Interface chemistry of a minibinder against an MmcQ/YjbR family protein

This site asks a binder to cover nonpolar side chains while accommodating the acidic and basic residues beside them. The target is an MmcQ/YjbR family DNA-binding protein from Gammaproteobacteria, and the 72-residue binder meets it with two helices and their connecting loop. All structures and outcomes are computed rather than measured, and real binding may differ.

Target sequence: MSRNPQSSSVKRRFAAAAKAAAERFPGIEVSTSYGTLAIKVKGKFMARLRTEAEGWLAIKCDFIDREILLQAAPHVFHLTPHYENYPMILVDLAAIDKGVLLEVIERAWRMTASEKAVRDWDAQHGPGAAEKPPARKRRTLKKRTARRKREERYG

Starting binder: NKYRRYKRTLANLIRRLSRLYADDDDDDDNGDGEYPPDDEPPPPIKKKPKFSLKSRLEFGLRIFKRILKAAQ

Structure prediction before any mutation:
Amino acid sequence: MSRNPQSSSVKRRFAAAAKAAAERFPGIEVSTSYGTLAIKVKGKFMARLRTEAEGWLAIKCDFIDREILLQAAPHVFHLTPHYENYPMILVDLAAIDKGVLLEVIERAWRMTASEKAVRDWDAQHGPGAAEKPPARKRRTLKKRTARRKREERYG
Amino acid sequence: NKYRRYKRTLANLIRRLSRLYADDDDDDDNGDGEYPPDDEPPPPIKKKPKFSLKSRLEFGLRIFKRILKAAQ
Repeated sequence: MSRNPQSSSVKRRFAAAAKAAAERFPGIEVSTSYGTLAIKVKGKFMARLRTEAEGWLAIKCDFIDREILLQAAPHVFHLTPHYENYPMILVDLAAIDKGVLLEVIERAWRMTASEKAVRDWDAQHGPGAAEKPPARKRRTLKKRTARRKREERYG
Repeated sequence: NKYRRYKRTLANLIRRLSRLYADDDDDDDNGDGEYPPDDEPPPPIKKKPKFSLKSRLEFGLRIFKRILKAAQ
């Protein structure tokens, strides 16, 4: 009687989002925060499910990216006065396109993870690598000096 | 076309917002401390920009494309 069917559905959507994050990014942990489910990156807070009836996900989001999202999809992305001065955005998990959610999760992970973790991840996957080449062994082993990588990148 | 107009609008928005948040004093957000505890309320105060103008433009364009596809 006290249980809300939307709450169960929201928890399932959260679990799917957390699983997708863990499959893609290192250090993803599921935990709790303020009595609700949370996603952390090596102990650092990234996102939590709100206790409100709407079941929105509060997730780290840089202030500029937040403006981009709020303007692009105001039916999906929300903000309240409580979060105005925090780098966070509210996401309606029932309304969001799965691909958009994954983009938002990646950005949140990049904000939360260490700079080293992000650089290591980019070296394996690359921020511009839409499709990963299968020859990662040959690339890494033959071109592993940092001087060589930086020279190719800059010039 | 609609994509090219949005791209220009988005680039201008990002540049304007980046100037508004362009302080050369970085908030120290390196990994030597958890500035909010794991179970604290949303962290206070804005953080230094994490992303380049190019990265933000690319992010916004990927979002735009996906939203258009999902709304067809």

Mutations are made in the running best, initially the starting binder. Target residues are labeled as such, and all others belong to the binder.

1. Consider L10F+D39V. L10 in helix 1 rests on target I68, and loop residue D39 forms a salt bridge with target K40. Relative to the running best, predicted affinity is greatly lowered. No reliable pose emerges; crowding by phenylalanine or loss of the bridge could be responsible.

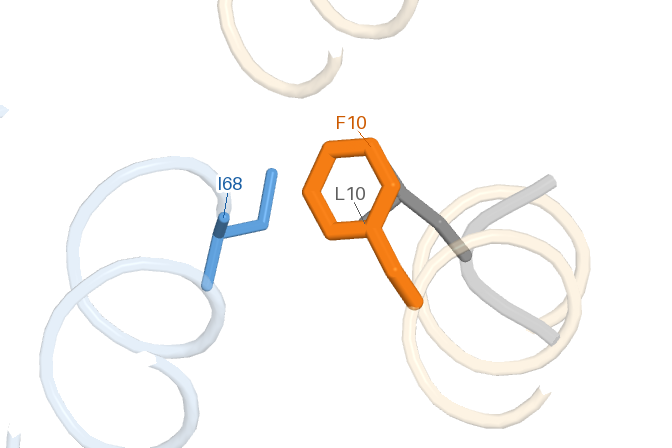
L10F beside target I68, with the old side chain gray, the new one orange and target residues blue. In every panel, a dashed line is a polar contact in that particular model; the discussion ignores those that don't recur across predictions.

2. K50E+F59E+I63M alters K50, which grazes target M111, and two helix 2 residues: F59 touches target D65, L69, E103 and R107, while I63 touches target L69, V100 and E103. When this mutant is modeled, the complex is strongly destabilized. Its geometry is uncertain, but glutamate at 59 would plausibly be repelled by the target's carboxylates.

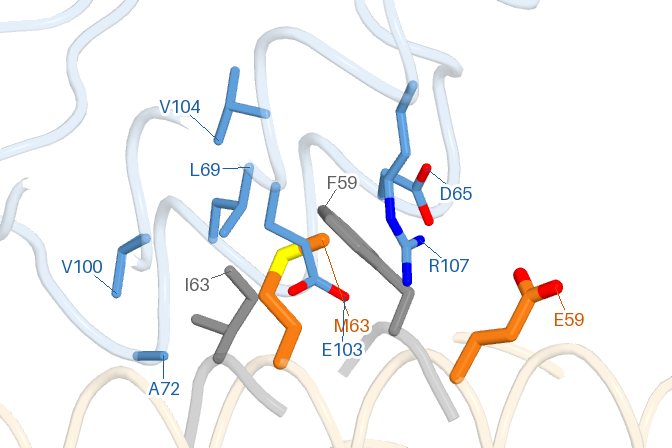
I63M and F59E with target D65, L69, V100, E103 and R107.

3. F59E+G60A replaces the same phenylalanine along with G60, which brushes target I68. Introduced into this binder, the pair is a large setback for predicted binding. No dependable pose results, and suspicion falls on the recurring F59E, although it is not isolated.

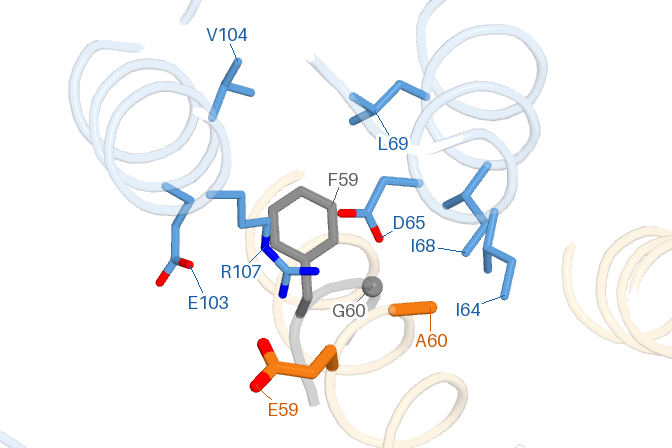
F59E and G60A with target D65, I68, L69 and E103.

4. D38V+P44D+F51W changes the loop, where D38 skims target S33 and F45, P44 has no stable partner, and F51 lies against target R107, R110 and M111. The modeled grip neither tightens nor loosens appreciably, and the mutations are not kept. In a shifted pose, V38 meets target Y34 and W51 meets target D62, R107 and R110, suggesting room for a larger ring.

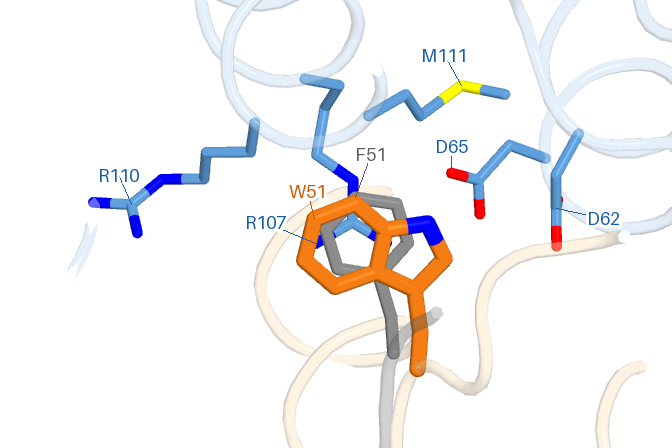
F51W with target D62, R107, R110 and M111.

5. E40V+S55E replaces E40, a loop residue without lasting contacts, and S55 in helix 2, which hydrogen-bonds to target R107. The mutant is expected to lose affinity. V40 and E55 make backbone hydrogen bonds with target H82 and R107, respectively, so the contacts do not readily explain the loss.

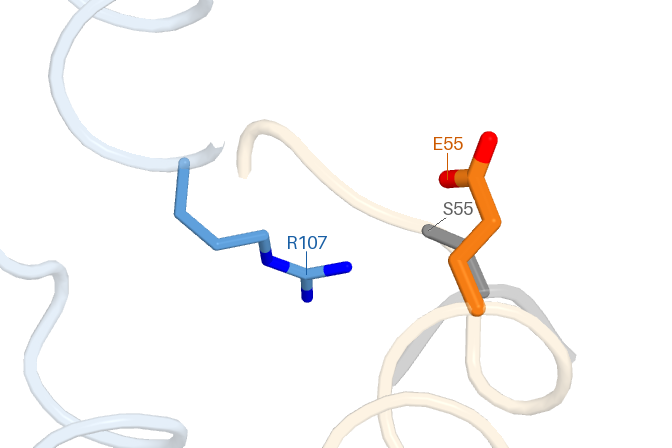
S55E beside target R107.

6. Consider E40K+P42F+S55A, which changes the same two positions and P42, a loop residue lying on target Y86. Predicted affinity is lowered. Yet F42 reaches target H82, Y83 and Y86, and A55 has a backbone hydrogen bond with target R107. Losing the serine hydroxyl or the charge at 40 could underlie both this result and the previous one.

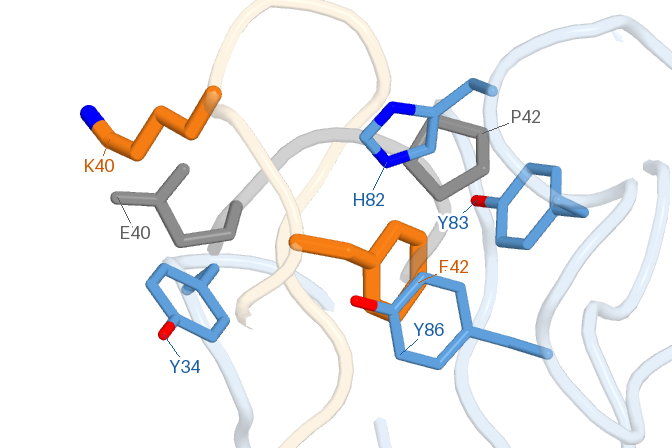
P42F and E40K with target Y34, H82, Y83 and Y86, the old binder overlaid on the new pose.

7. D39L+F59T+R62Y removes the F59 ring and the salt bridges from D39 to target K40 and from R62 in helix 2 to target E103. The modeled complex is severely destabilized. Without a trustworthy pose, lost packing cannot be separated from lost charge pairing.

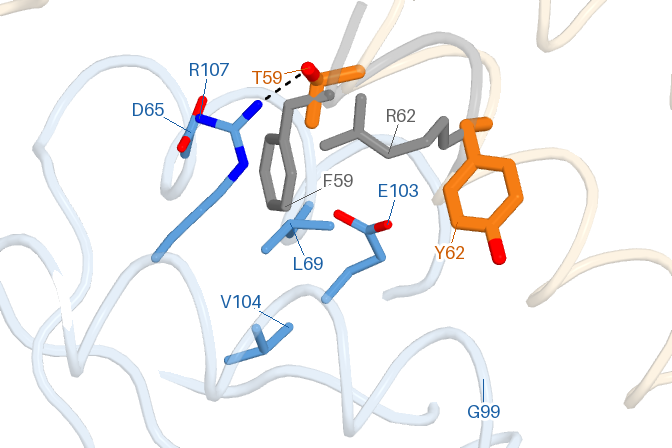
F59T and R62Y with target D65, L69, E103 and R107.

8. Y6H+D38N+E40D affects peripheral residues: Y6 in helix 1 grazes target I68 and A72, D38 skims target S33 and F45, and E40 is unengaged. The combination is a setback for predicted binding. H6 holds no contact, N38 brushes target R48, and the binder shifts, losing the bridge from R56 to target D65, which may contribute.

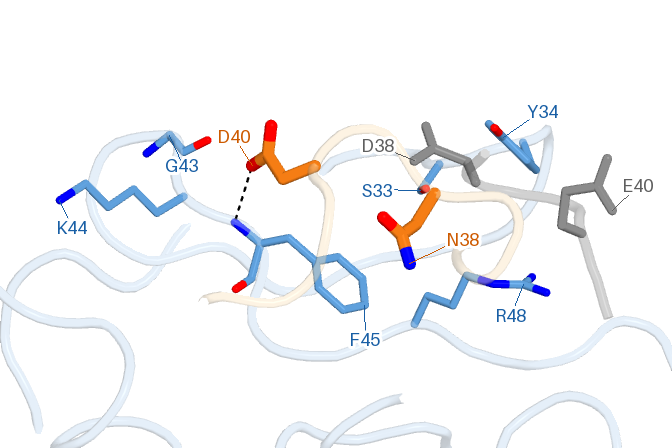
D38N and E40D with target S33, F45 and R48, the old binder overlaid on the new pose.

9. L17I+E40N+P41A changes L17 in helix 1, which sits against target I64 and E67, and two unengaged loop residues. The computed grip loosens. The pose moves, but I17 retains both partners and A41 gains target Y86, leaving no evident cause.

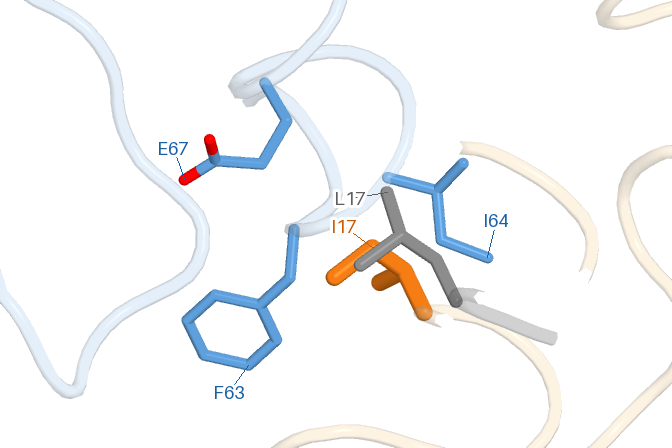
L17I with target F63, I64 and E67.

10. R66V+A70V alters the end of helix 2, where R66 lies along target G99 and V100 and pairs with target E103, while A70 touches target D97. The mutant is predicted to lose affinity. Both valines contact target D97 and V66 retains target V100, but the salt bridge is gone, a likely cost.

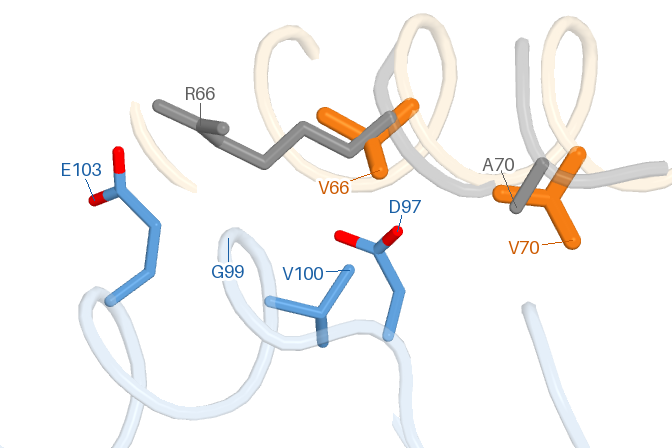
R66V and A70V with target D97, G99, V100 and E103.

11. Consider Y35N+E40D+F59H. Loop residue Y35 hydrogen-bonds to target K60, E40 is free, and F59 spans two target helices. Predicted affinity is sharply lowered. In the altered pose, N35 only brushes target F45, and H59 keeps target E103 and R107 but loses target D65 and L69. A smaller, more polar ring probably fills this space poorly.

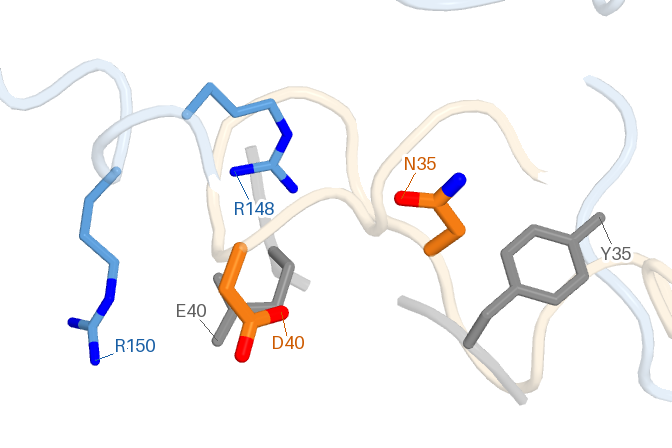
Y35N and E40D with target R148 and R150, the old binder overlaid on the new pose.

12. D38F+D39L+I63R replaces the aspartates near target F45 and K40, plus the isoleucine against target L69, V100 and E103. When it is modeled, the complex is greatly destabilized. No pose is convincing; burying arginine in a largely nonpolar patch or breaking the D39 bridge may be to blame.

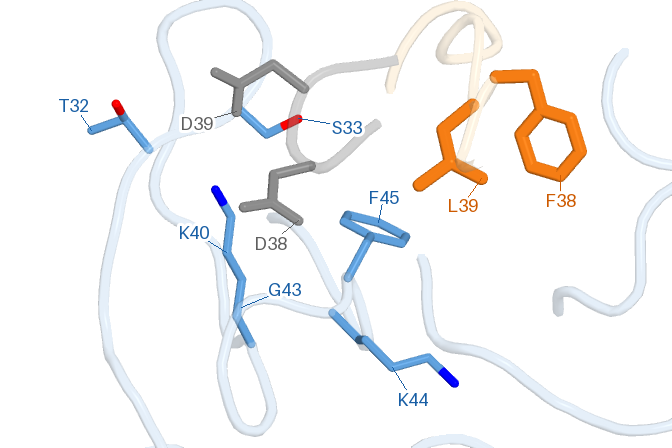
D38F and D39L with target S33, K40 and F45, the mutant overlaid on the earlier pose.

13. L10F+P43N+F59V changes L10 on target I68, P43 at the fringe of target Y86, and F59 between the target helices. Together these are a major setback for predicted binding. The binder cannot be placed reliably. Valine may be too small at 59, although L10F also appears in mutant 1, which fares similarly.

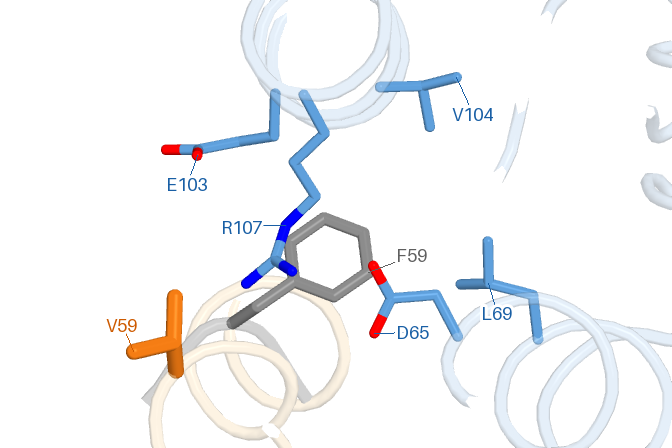
F59V with target D65, L69, E103, V104 and R107.

14. E34D+P42G shortens E34, which has no persistent contact, and removes the proline resting on target Y86. The modeled grip tightens, and this mutant becomes the running best. D34 hydrogen-bonds to target S33 and lies against target Y34 and F45, while G42 makes a backbone hydrogen bond with target Y86. Y35 also gains target M88. A shorter acid and a more flexible backbone may help the loop settle, but neither is tested alone.

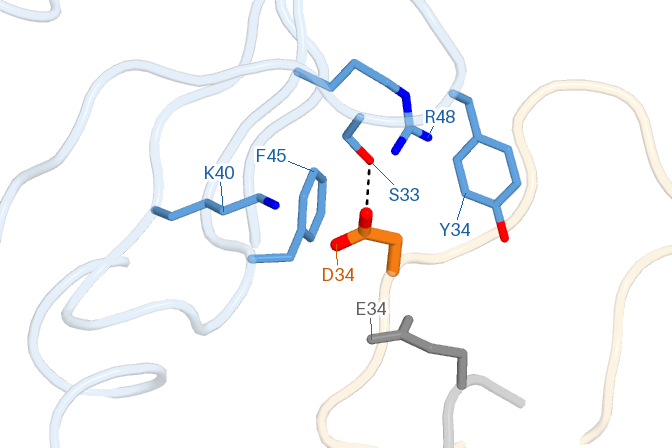
E34D with target S33, Y34 and F45, the old binder overlaid on the new pose.

15. L10E+Y35F+P37N alters L10 on target I68 and two loop residues. Y35 now contacts target F45, K60, Y86, P87 and M88, and P37 meets target Y34 and H82. The mutant is expected to lose much of its affinity. Its placement is unresolved, but a carboxylate against target I68 is a plausible penalty.

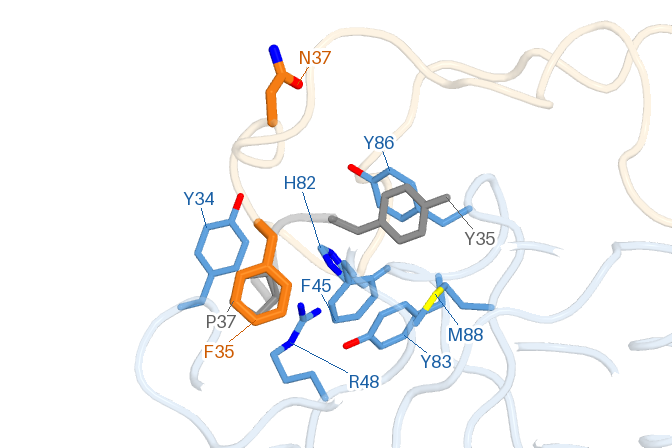
Y35F and P37N with target Y34, F45, H82 and M88, the mutant overlaid on the earlier pose.

16. Consider Y35K+P37K+R56Y, which replaces the same loop residues and R56 in helix 2. This arginine touches target I64 and bridges to target D62 and D65, but lies near the like charge of target R107. Predicted affinity is raised, and the mutant becomes the running best. Y56 hydrogen-bonds to target D62 and covers target I64 and D65. The new lysines make little or no contact, while K47, P49 and K50 engage target F63, I64 and D62, respectively. Relieved repulsion and a rearranged loop may outweigh the lost contacts, though no single mutation can be credited.

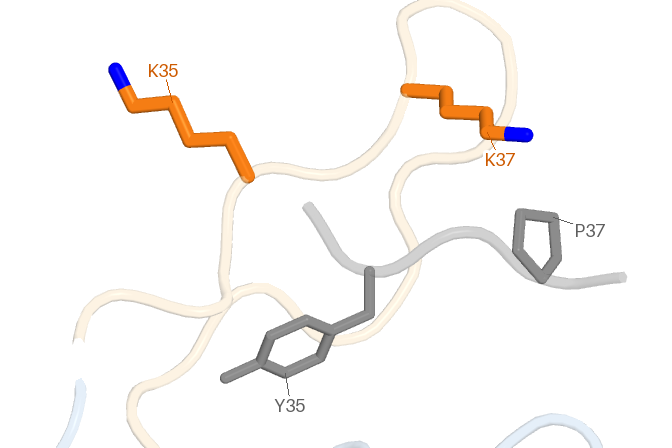
Y35K and P37K, the old binder overlaid on the new pose, with no target residue near enough to draw.

17. K37Q+I63V+R66K changes K37, which grazes target Y34, I63 on target L69, V100 and E103, and R66, paired with target E103. The mutant is predicted to roughly keep the affinity of the running best and is not adopted. Q37 is unengaged and V63 loses target V100, but K66 preserves the salt bridge. Conserving nonpolar character at 63 and charge at 66 appears sufficient.

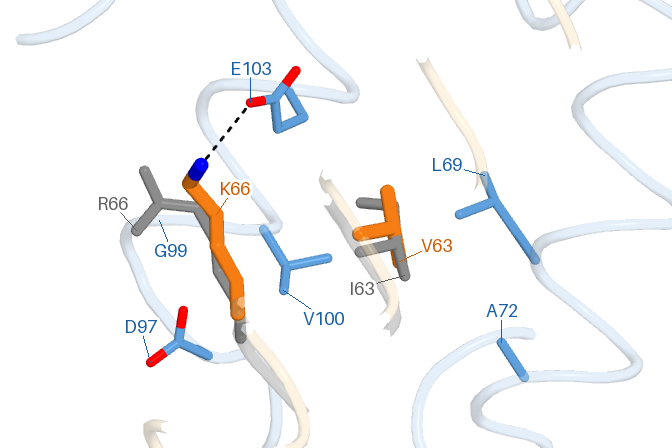
R66K and I63V with target L69, G99, V100 and E103.

The best design overall is mutant 16, which carries E34D+Y35K+P37K+P42G+R56Y. Its interface is modeled with confidence, and it is predicted to bind far better than the starting binder.

Final binder: NKYRRYKRTLANLIRRLSRLYADDDDDDDNGDGDKPKDDEPGPPIKKKPKFSLKSYLEFGLRIFKRILKAAQ

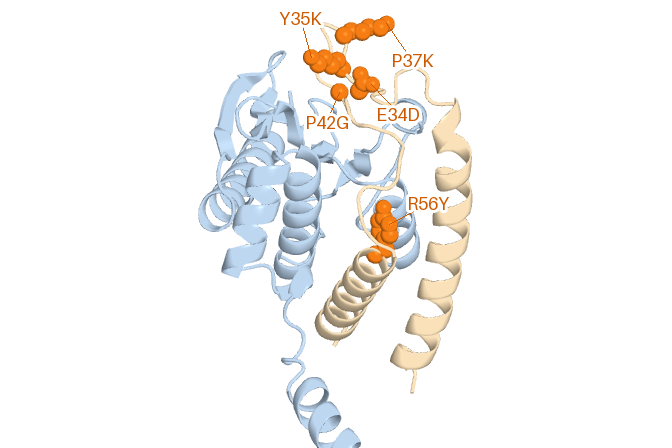
The final complex, with the target pale blue, the binder pale orange and side chains that differ from the start as orange spheres.

The predictions favor a nonpolar core with charged partners at its edge. In helix 1, L10, I14, L17 and Y21 cover target F63, I64, E67 and I68. Helix 2 fares best with phenylalanine at 59, isoleucine or valine at 63, and serine at 55 beside target R107. Arginine at 62 and either arginine or lysine at 66 pair with target E103. Position 51 accepts phenylalanine or tryptophan against the target's arginines. The gains come as sets: aspartate at 34 with glycine at 42, and tyrosine at 56 with lysines at 35 and 37.

The predictions disfavor every combination that replaces F59, L10 or D39, as well as those placing arginine at 63 or valine at 66, although none of these changes is isolated. Added loop contacts are a poor guide by themselves, since they accompany both gains and losses in predicted affinity.